# A Nanobody on a DUF1844 Domain, One Replacement at a Time

Our target is a DUF1844 domain-containing protein from Desulfurella, and our binder is a nanobody, a single antibody domain that reaches out with three loops, CDR1 to CDR3. Every structure and every verdict here is computed; nobody has tested any of this binding at the bench.

Target sequence: MTFEEFILSVAGGAYVQLGIVEDPFDNTKKIDLDMAKASIELLEMLKEKTKNNLTKDEQDLIDSIIYDLNEKYNEKQNKQVRQ

Starting nanobody: QVQLVESGGGPVEAGGSLRLSCAASGRTDDILGMAWFRQAPGKEREFLSVLLEIIGYISIADSVKGRFTMSRDPAKITVYLQMNGLKPEDTAVYYCAASNSAQWGYLKLESFYDDWGQGTQVTVSS

Backbone model:
Amino acid sequence: MTFEEFILSVAGGAYVQLGIVEDPFDNTKKIDLDMAKASIELLEMLKEKTKNNLTKDEQDLIDSIIYDLNEKYNEKQNKQVRQ
Amino acid sequence: QVQLVESGGGPVEAGGSLRLSCAASGRTDDILGMAWFRQAPGKEREFLSVLLEIIGYISIADSVKGRFTMSRDPAKITVYLQMNGLKPEDTAVYYCAASNSAQWGYLKLESFYDDWGQGTQVTVSS
């Protein structure tokens, strides 16, 4: 398993927790913002622990994933508040 | 479910090029990843490339990096495999595959993919 595959594995879980992707066990789209935030924080911790040890492609991947997940998190948080 | 139809295979001389297409139909809104595999005679099925659309991620296997590229049609659920500098060892049946799973740590495994095309034969002559 490469570093990119590991980041992608964590990211996939976060997309499920944000309700963007179906839960593989019950085929529903459920939102768990606490778990989604924890997954984003995990990626941020990985980014810090690997500081100065990533290739450009690896750095670009983790940065773009964190950015997109935070955007999606904020959208889902705002949508839940308005309901 | 999802139906996948490959096209563009055939005979080609060494050093030549082919472009394979895979068109998806059916319940395509659940597709998270599309991939190319190949199986040479007497060999196991080999991962070649994957596209994860939702995050715009593409990976190409090291064995064909620099010669093969994967792309998609932005207007359709269609992916392509551009194959350049073809060699006799590229002779294989080429398969398109699709997955609705977000367990992307496993994207090189055959079992990650739920739907498969029938395959298209590529035959590279010397």

Residue numbers simply count along each chain as shown, not by an antibody scheme.

The nanobody sits mainly on a target helix running from Glu4 to Val16. Leu8, Gly12 and Tyr15 give that surface a greasy stripe, while Glu4 and Glu5 put negative charge at one end. A second helix contributes Leu61, and a loop contributes Val21 and Glu22.

From the binder, CDR1 places Leu32 on Val21 and leaves Asp30 uncomfortably close to Glu22, a like charge. CDR2 lays Leu52 on Leu8, Ile54 and Ile55 on Tyr15, and Tyr57 on Leu8 and Leu61, with a hydrogen bond from Tyr57 to Glu4. CDR3 brings Ala102 to Gly12, Trp104 to Leu8, Gly12 and Tyr15, and Lys108 into a salt bridge with Glu5.

Each step below is compared with the working design, the best one so far.

## L52M

We begin in CDR2, where binder Leu52 rests on target Leu8. The replacement is methionine, also nonpolar but more flexible.

Predicted affinity is essentially unchanged, and the working design stays as it is. Met52 keeps no steady contact with the target, while Trp104 picks up Ala11. Perhaps that gain offsets the loss.

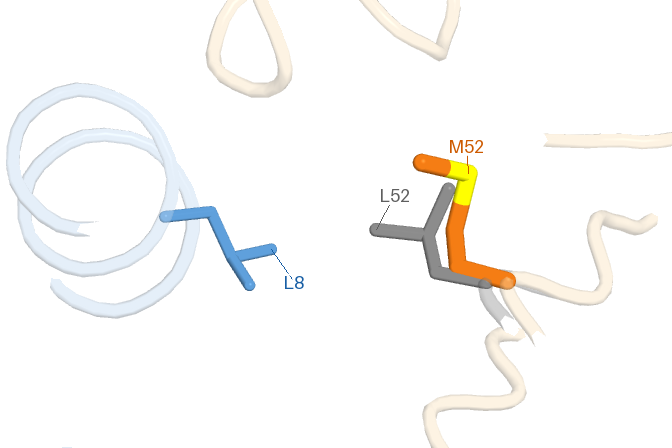
Close-up of L52M, with target Leu8 drawn; the old side chain is gray, the new one orange and the target blue. The close-ups each come from a single predicted structure, whose polar contacts are dashed; the text follows the consensus of the predictions, so the two can differ.

## L107H

Now CDR3. Binder Leu107 sits at the edge of the interface, only grazing target Leu8. The replacement swaps this greasy side chain for histidine, which is polar and aromatic.

The calculation favors it, and L107H joins the working design. His107 makes light contact with both Glu5 and Leu8, and the backbone of neighboring Gly105 gains a hydrogen bond to Ser9. A polar ring plausibly suits the edge beside Glu5 better than leucine does.

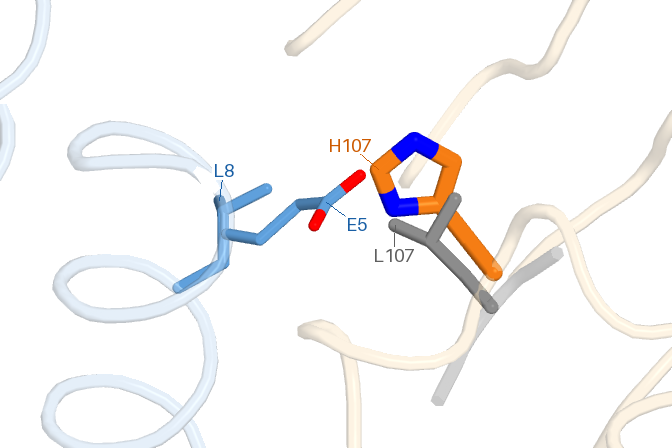
Close-up of L107H, with target Glu5 and Leu8 drawn.

## L52V and I55R

Two CDR2 replacements arrive together. Leu52, on target Leu8, becomes the smaller valine; Ile55, on target Tyr15, becomes arginine, long and positively charged.

The pair is strongly disfavored, and the working design is kept. The model finds no placement it trusts, so there are no new contacts to read. Putting a charge where isoleucine met an aromatic ring is a likely problem, but the two changes are never separated, so neither can be blamed alone.

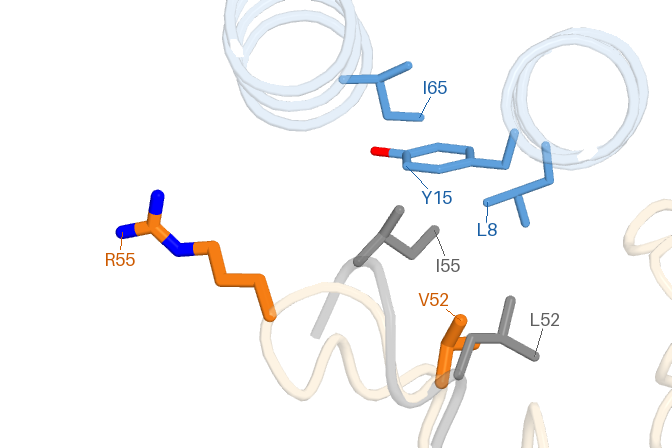
Close-up of I55R and L52V laid onto the working design's pose, with target Leu8, Tyr15 and Ile65 drawn.

## K108R

Binder Lys108, in CDR3, holds a salt bridge with target Glu5. The replacement is arginine, which carries the same positive charge on a different head group.

The calculation is indifferent, so lysine stays. Arg108 makes the same salt bridge with Glu5. What seems to count here is the positive charge, which both side chains supply.

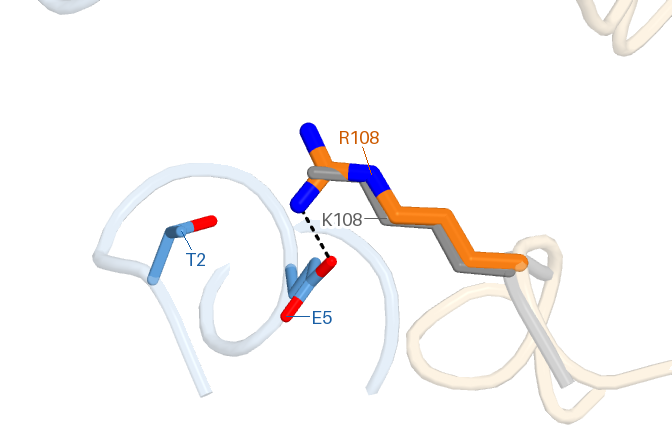
Close-up of K108R, with target Thr2 and Glu5 drawn.

## G105A

Binder Gly105 has no side chain, and its backbone hydrogen-bonds to target Ser9. Alanine adds a single methyl group.

Predicted affinity is lower, and glycine stays. Ala105 now leans on Glu5 and Ser9, and Ala102 reaches Val21, but three contacts vanish: the Gly105 backbone bond, the Tyr57 hydrogen bond to Glu4, and Tyr106's contact with Met1. Even a small side chain may crowd this spot.

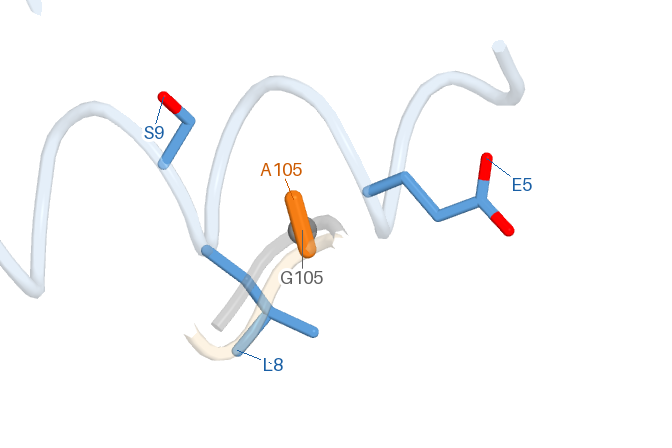
Close-up of G105A, with target Glu5, Leu8 and Ser9 drawn.

## Y57W

Binder Tyr57, in CDR2, does two jobs: it hydrogen-bonds to target Glu4 and rests its ring on Leu8 and Leu61. Tryptophan offers a larger aromatic surface.

This one is a draw by the calculation, and tyrosine remains. Trp57 keeps Leu8 and Leu61 but gives up the hydrogen bond to Glu4. The broad aromatic surface may make up for the missing bond.

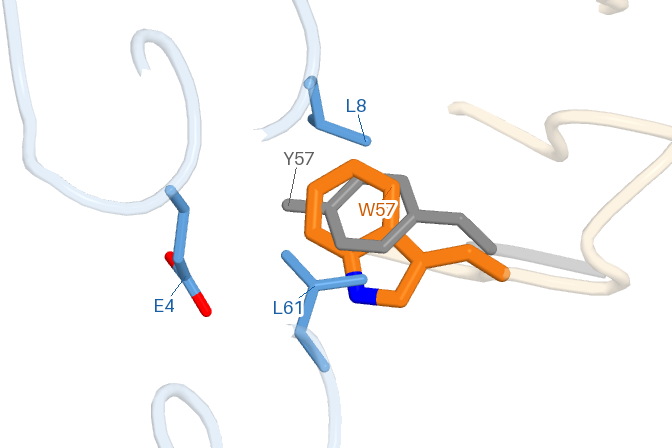
Close-up of Y57W, with target Glu4, Leu8 and Leu61 drawn.

## Q103D and Y106K

Another pair, this time in CDR3. Gln103 has no steady contact with the target, and Tyr106 touches Met1. They become aspartate, negatively charged, and lysine, positively charged.

Together they are expected to help, and both enter the working design. The new side chains do little directly: Asp103 grazes Ser9, and Lys106 has no steady contact. The changes appear around them. Lys108 moves its salt bridge from Glu5 to Glu4, Ser59 gains a hydrogen bond to Glu4, and Tyr57 now also packs against Glu4, though the Gly105 backbone bond to Ser9 is gone. The benefit may come through this rearrangement, and the credit belongs to the pair.

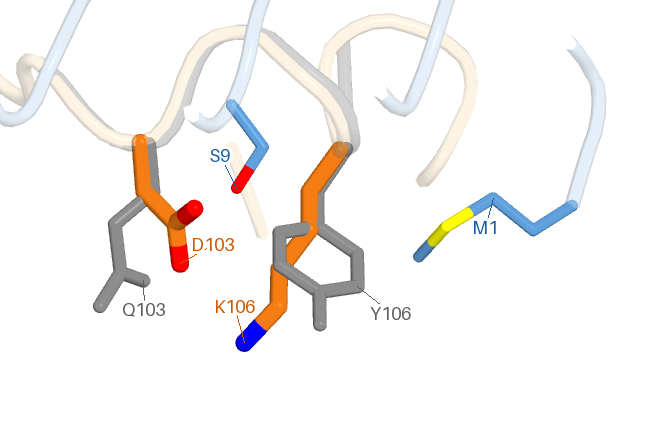
Close-up of Y106K and Q103D, with target Met1 and Ser9 drawn.

## Y57R

Back to Tyr57, which now hydrogen-bonds to Glu4 and packs against Glu4, Leu8 and Leu61. Arginine brings a positive charge close to an acidic residue. Would you expect that to pay?

The calculation disfavors it heavily, and tyrosine stays. The predicted complex loses its reliable docking altogether. Attraction to Glu4 evidently isn't enough; arginine probably makes a poor partner for the two leucines.

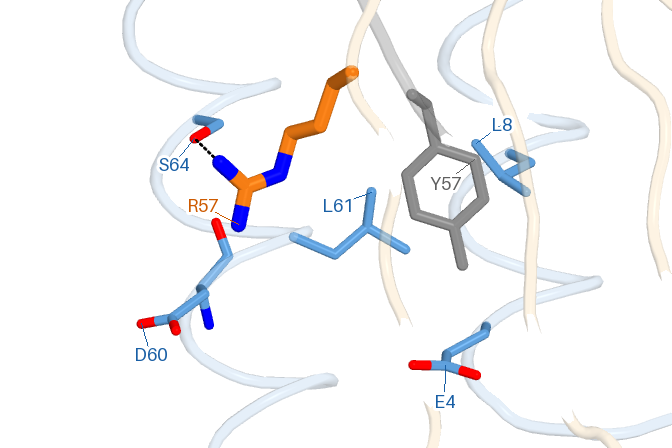
Close-up of Y57R, with target Glu4, Leu8, Asp60, Leu61 and Ser64 drawn.

## W104Y

Binder Trp104 is the broad centerpiece of CDR3, covering target Leu8, Ala11, Gly12 and Tyr15. Tyrosine is aromatic too, but smaller.

Predicted affinity barely moves, and tryptophan is retained. Tyr104 holds on to Leu8 and Tyr15 while letting go of Ala11 and Gly12. An aromatic ring on those two residues may be enough by itself.

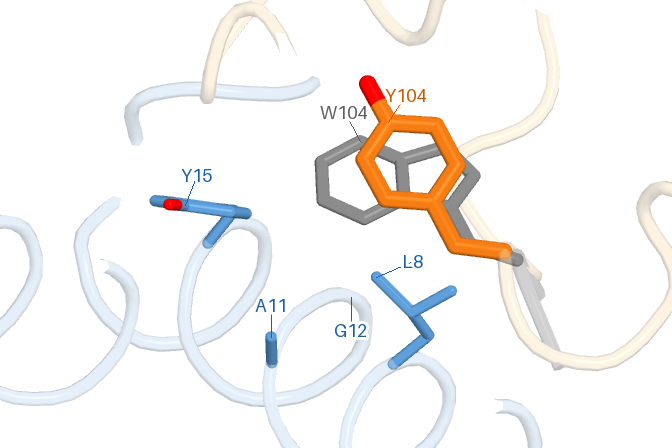
Close-up of W104Y, with target Leu8, Ala11, Gly12 and Tyr15 drawn.

## Y57F

Phenylalanine at position 57 is the most delicate test of this tyrosine: the ring stays and only the hydroxyl goes. The old residue's partners are still Glu4, Leu8 and Leu61.

This small trim is expected to hurt badly, so the working design is unchanged. The whole pose shifts. Phe57 ends up on Asp60 and Leu61, and Lys108 loses its salt bridge with Glu4. Losing the polar hydroxyl probably contributes, although Y57W gave up the same hydrogen bond at no predicted cost in an earlier working design. Ring size and background may both matter.

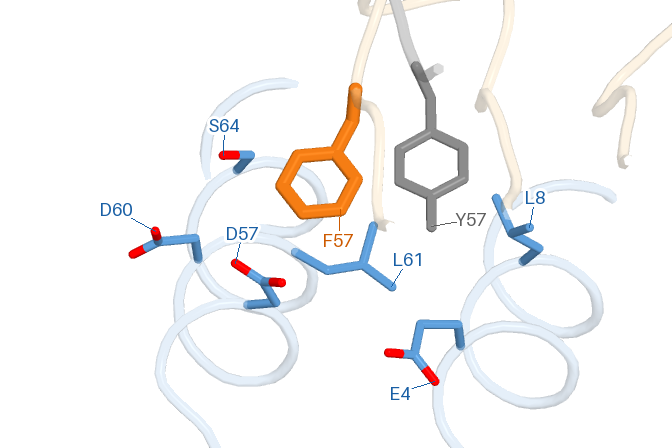
Close-up of Y57F, with target Glu4, Leu8, Asp57, Asp60, Leu61 and Ser64 drawn.

## D103S

Asp103 arrived with the earlier CDR3 pair and only grazes target Ser9. Serine is smaller, still polar, and uncharged.

Predicted affinity drops sharply, and aspartate stays. The model can't settle on a dependable pose. So slight a contact doesn't explain so large a fall; the lost negative charge may matter within the binder itself, but that is a guess.

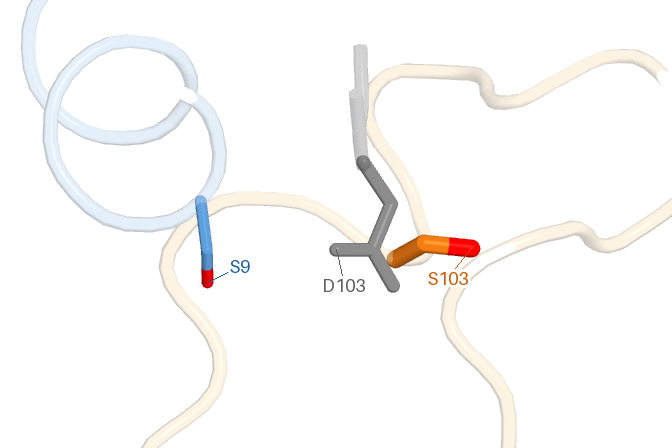
Close-up of D103S, with target Ser9 drawn.

## G105H

Gly105 comes up again, now lying lightly against target Glu5, Leu8 and Ser9. Histidine is far bulkier than the alanine tried before.

It too is disfavored by the calculation, and glycine is kept. His105 packs on Glu5 and Ser9, yet Ala102 comes away from Gly12 and Lys108 loses its salt bridge with Glu4. As with alanine, the new side chain finds contacts of its own while others disappear, which hints at crowding.

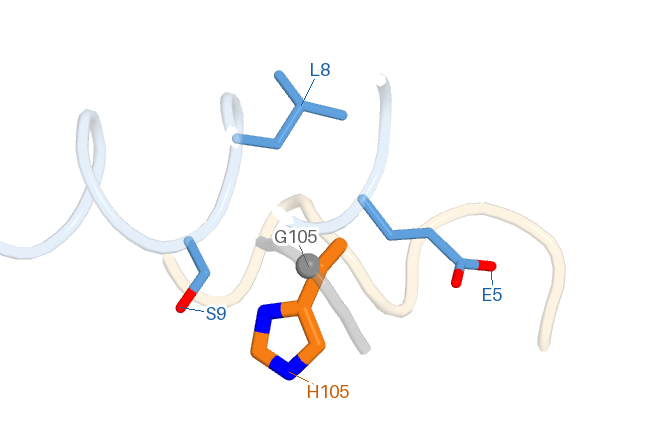
Close-up of G105H, with target Glu5, Leu8 and Ser9 drawn.

## L32I and W104Y

W104Y returns, this time with a partner. In CDR1, Leu32 rests on target Val21 and becomes isoleucine, equally greasy but differently branched. Trp104 still covers Leu8, Ala11, Gly12 and Tyr15.

The combination is expected to hurt severely, and neither change is adopted. No believable docking emerges. Since W104Y alone made no real difference in this same working design, suspicion falls on L32I or on the pairing, but L32I is never tried by itself.

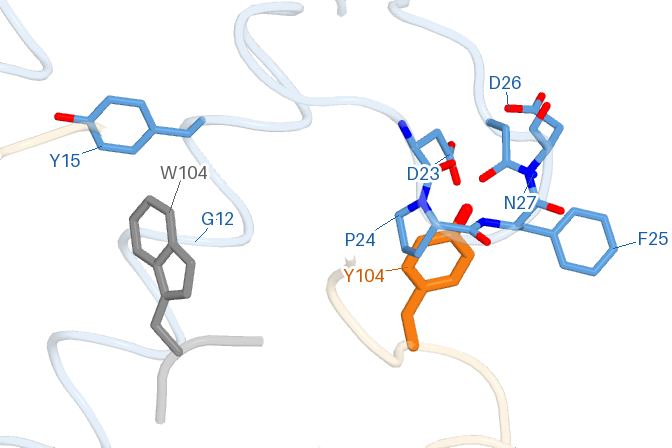
Close-up of W104Y from this pair, laid onto the working design's pose, with target Gly12, Tyr15, Asp23, Pro24, Phe25, Asp26 and Asn27 drawn.

## W104E

Here Trp104 faces a very different replacement: glutamate, with no ring and a negative charge, set against the same Leu8, Ala11, Gly12 and Tyr15.

Predicted affinity is much lower, and tryptophan stays. The model offers no pose worth trusting. A charged side chain is a poor match for a mostly nonpolar patch, and unlike tyrosine, glutamate has no aromatic face to offer.

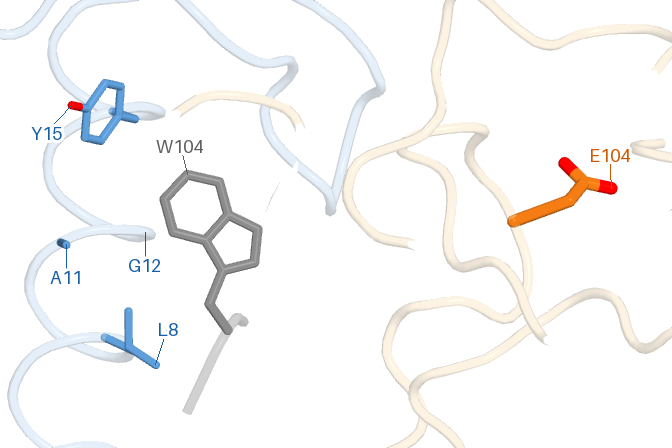
Close-up of W104E laid onto the working design's pose, with target Leu8, Ala11, Gly12 and Tyr15 drawn.

## A102P

Binder Ala102, in CDR3, is a small residue touching only target Gly12. Proline is larger, still nonpolar, and stiffens the backbone.

The calculation favors the change, and Pro102 enters the working design. It keeps Gly12 and adds Val16, Val21 and Pro24, linking the helix to the nearby loop. More nonpolar surface against nonpolar neighbors is the likely reason.

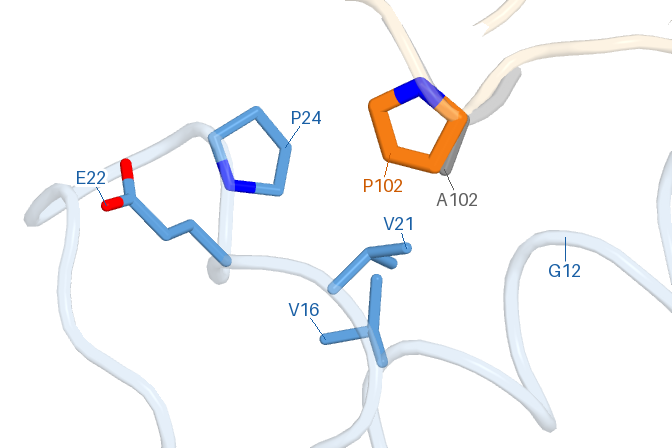
Close-up of A102P, with target Gly12, Val16, Val21, Glu22 and Pro24 drawn.

## Y57R, on the Pro102 design

The same arginine is tried again, now with Pro102 in place. Tyr57 still bonds to Glu4 and packs on Glu4, Leu8 and Leu61.

It remains strongly disfavored, and the working design holds. Once more, no reliable pose appears. The added CDR3 contacts don't rescue arginine, in keeping with its poor fit against the leucines.

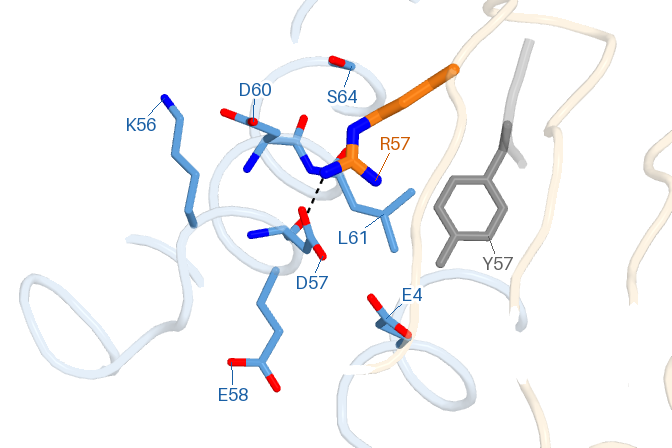
Close-up of Y57R, with target Glu4, Lys56, Asp57, Glu58, Asp60, Leu61 and Ser64 drawn.

## Y57L

Finally, leucine replaces Tyr57, keeping a greasy side chain but dropping both the ring and the hydroxyl. The contacts at stake are again Glu4, Leu8 and Leu61.

Predicted affinity falls steeply, and tyrosine stays. Leu57 still packs on Leu8 and Leu61, but contact with Glu4 is gone, and Trp104 loses Ala11. Greasy contact alone seems insufficient here.

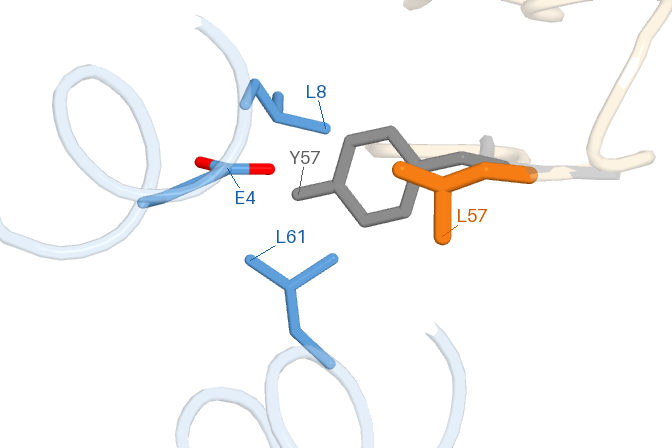
Close-up of Y57L, with target Glu4, Leu8 and Leu61 drawn.

## The design we end with

The best design overall carries L107H, Q103D, Y106K and A102P, all in CDR3. Its predicted affinity is far higher than the starting design's, and the model is confident in the interface.

Final nanobody: QVQLVESGGGPVEAGGSLRLSCAASGRTDDILGMAWFRQAPGKEREFLSVLLEIIGYISIADSVKGRFTMSRDPAKITVYLQMNGLKPEDTAVYYCAASNSPDWGKHKLESFYDDWGQGTQVTVSS

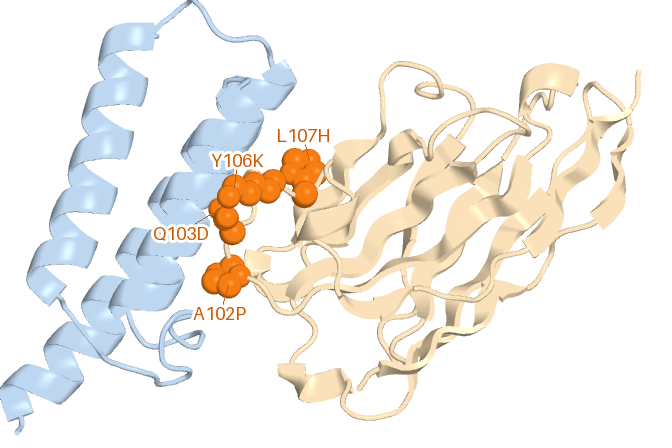
The whole final complex, with the target pale blue, the binder pale orange and the side chains that differ from the start shown as orange spheres.

## What this target wants from a binder

The predictions favor a binder that covers the greasy stripe and also respects its acidic end. At position 57, they favor an aromatic side chain that can also meet Glu4. Tyrosine does both; tryptophan matched it in an earlier background, while phenylalanine, leucine and arginine all fell far behind. At 104, a broad aromatic belongs over Leu8 and Tyr15: tryptophan or tyrosine serves, and glutamate does not.

At 102, a compact nonpolar residue that reaches both Gly12 and the Val21 loop is favored, and proline does this better than alanine. At 108, a positive charge answers Glu4 or Glu5, with lysine and arginine equivalent when compared. Position 105 is best left as glycine, since both side chains tried there were predicted to cost affinity.

Some lessons stay softer. Histidine at 107 is favored over leucine at the edge near Glu5. Asp103 and Lys106 helped as a pair, and serine at 103 was costly, for reasons the contacts don't show. Leu52 tolerates methionine, but L52V was tested only alongside I55R, and L32I only alongside W104Y. Keeping Leu32 and Ile55 is therefore the cautious choice, not a proven rule.

Above all, the predictions warn against placing charge on the greasy stripe, and against judging a replacement only by the contacts it makes itself. Several of the largest predicted changes here involve the pose as a whole.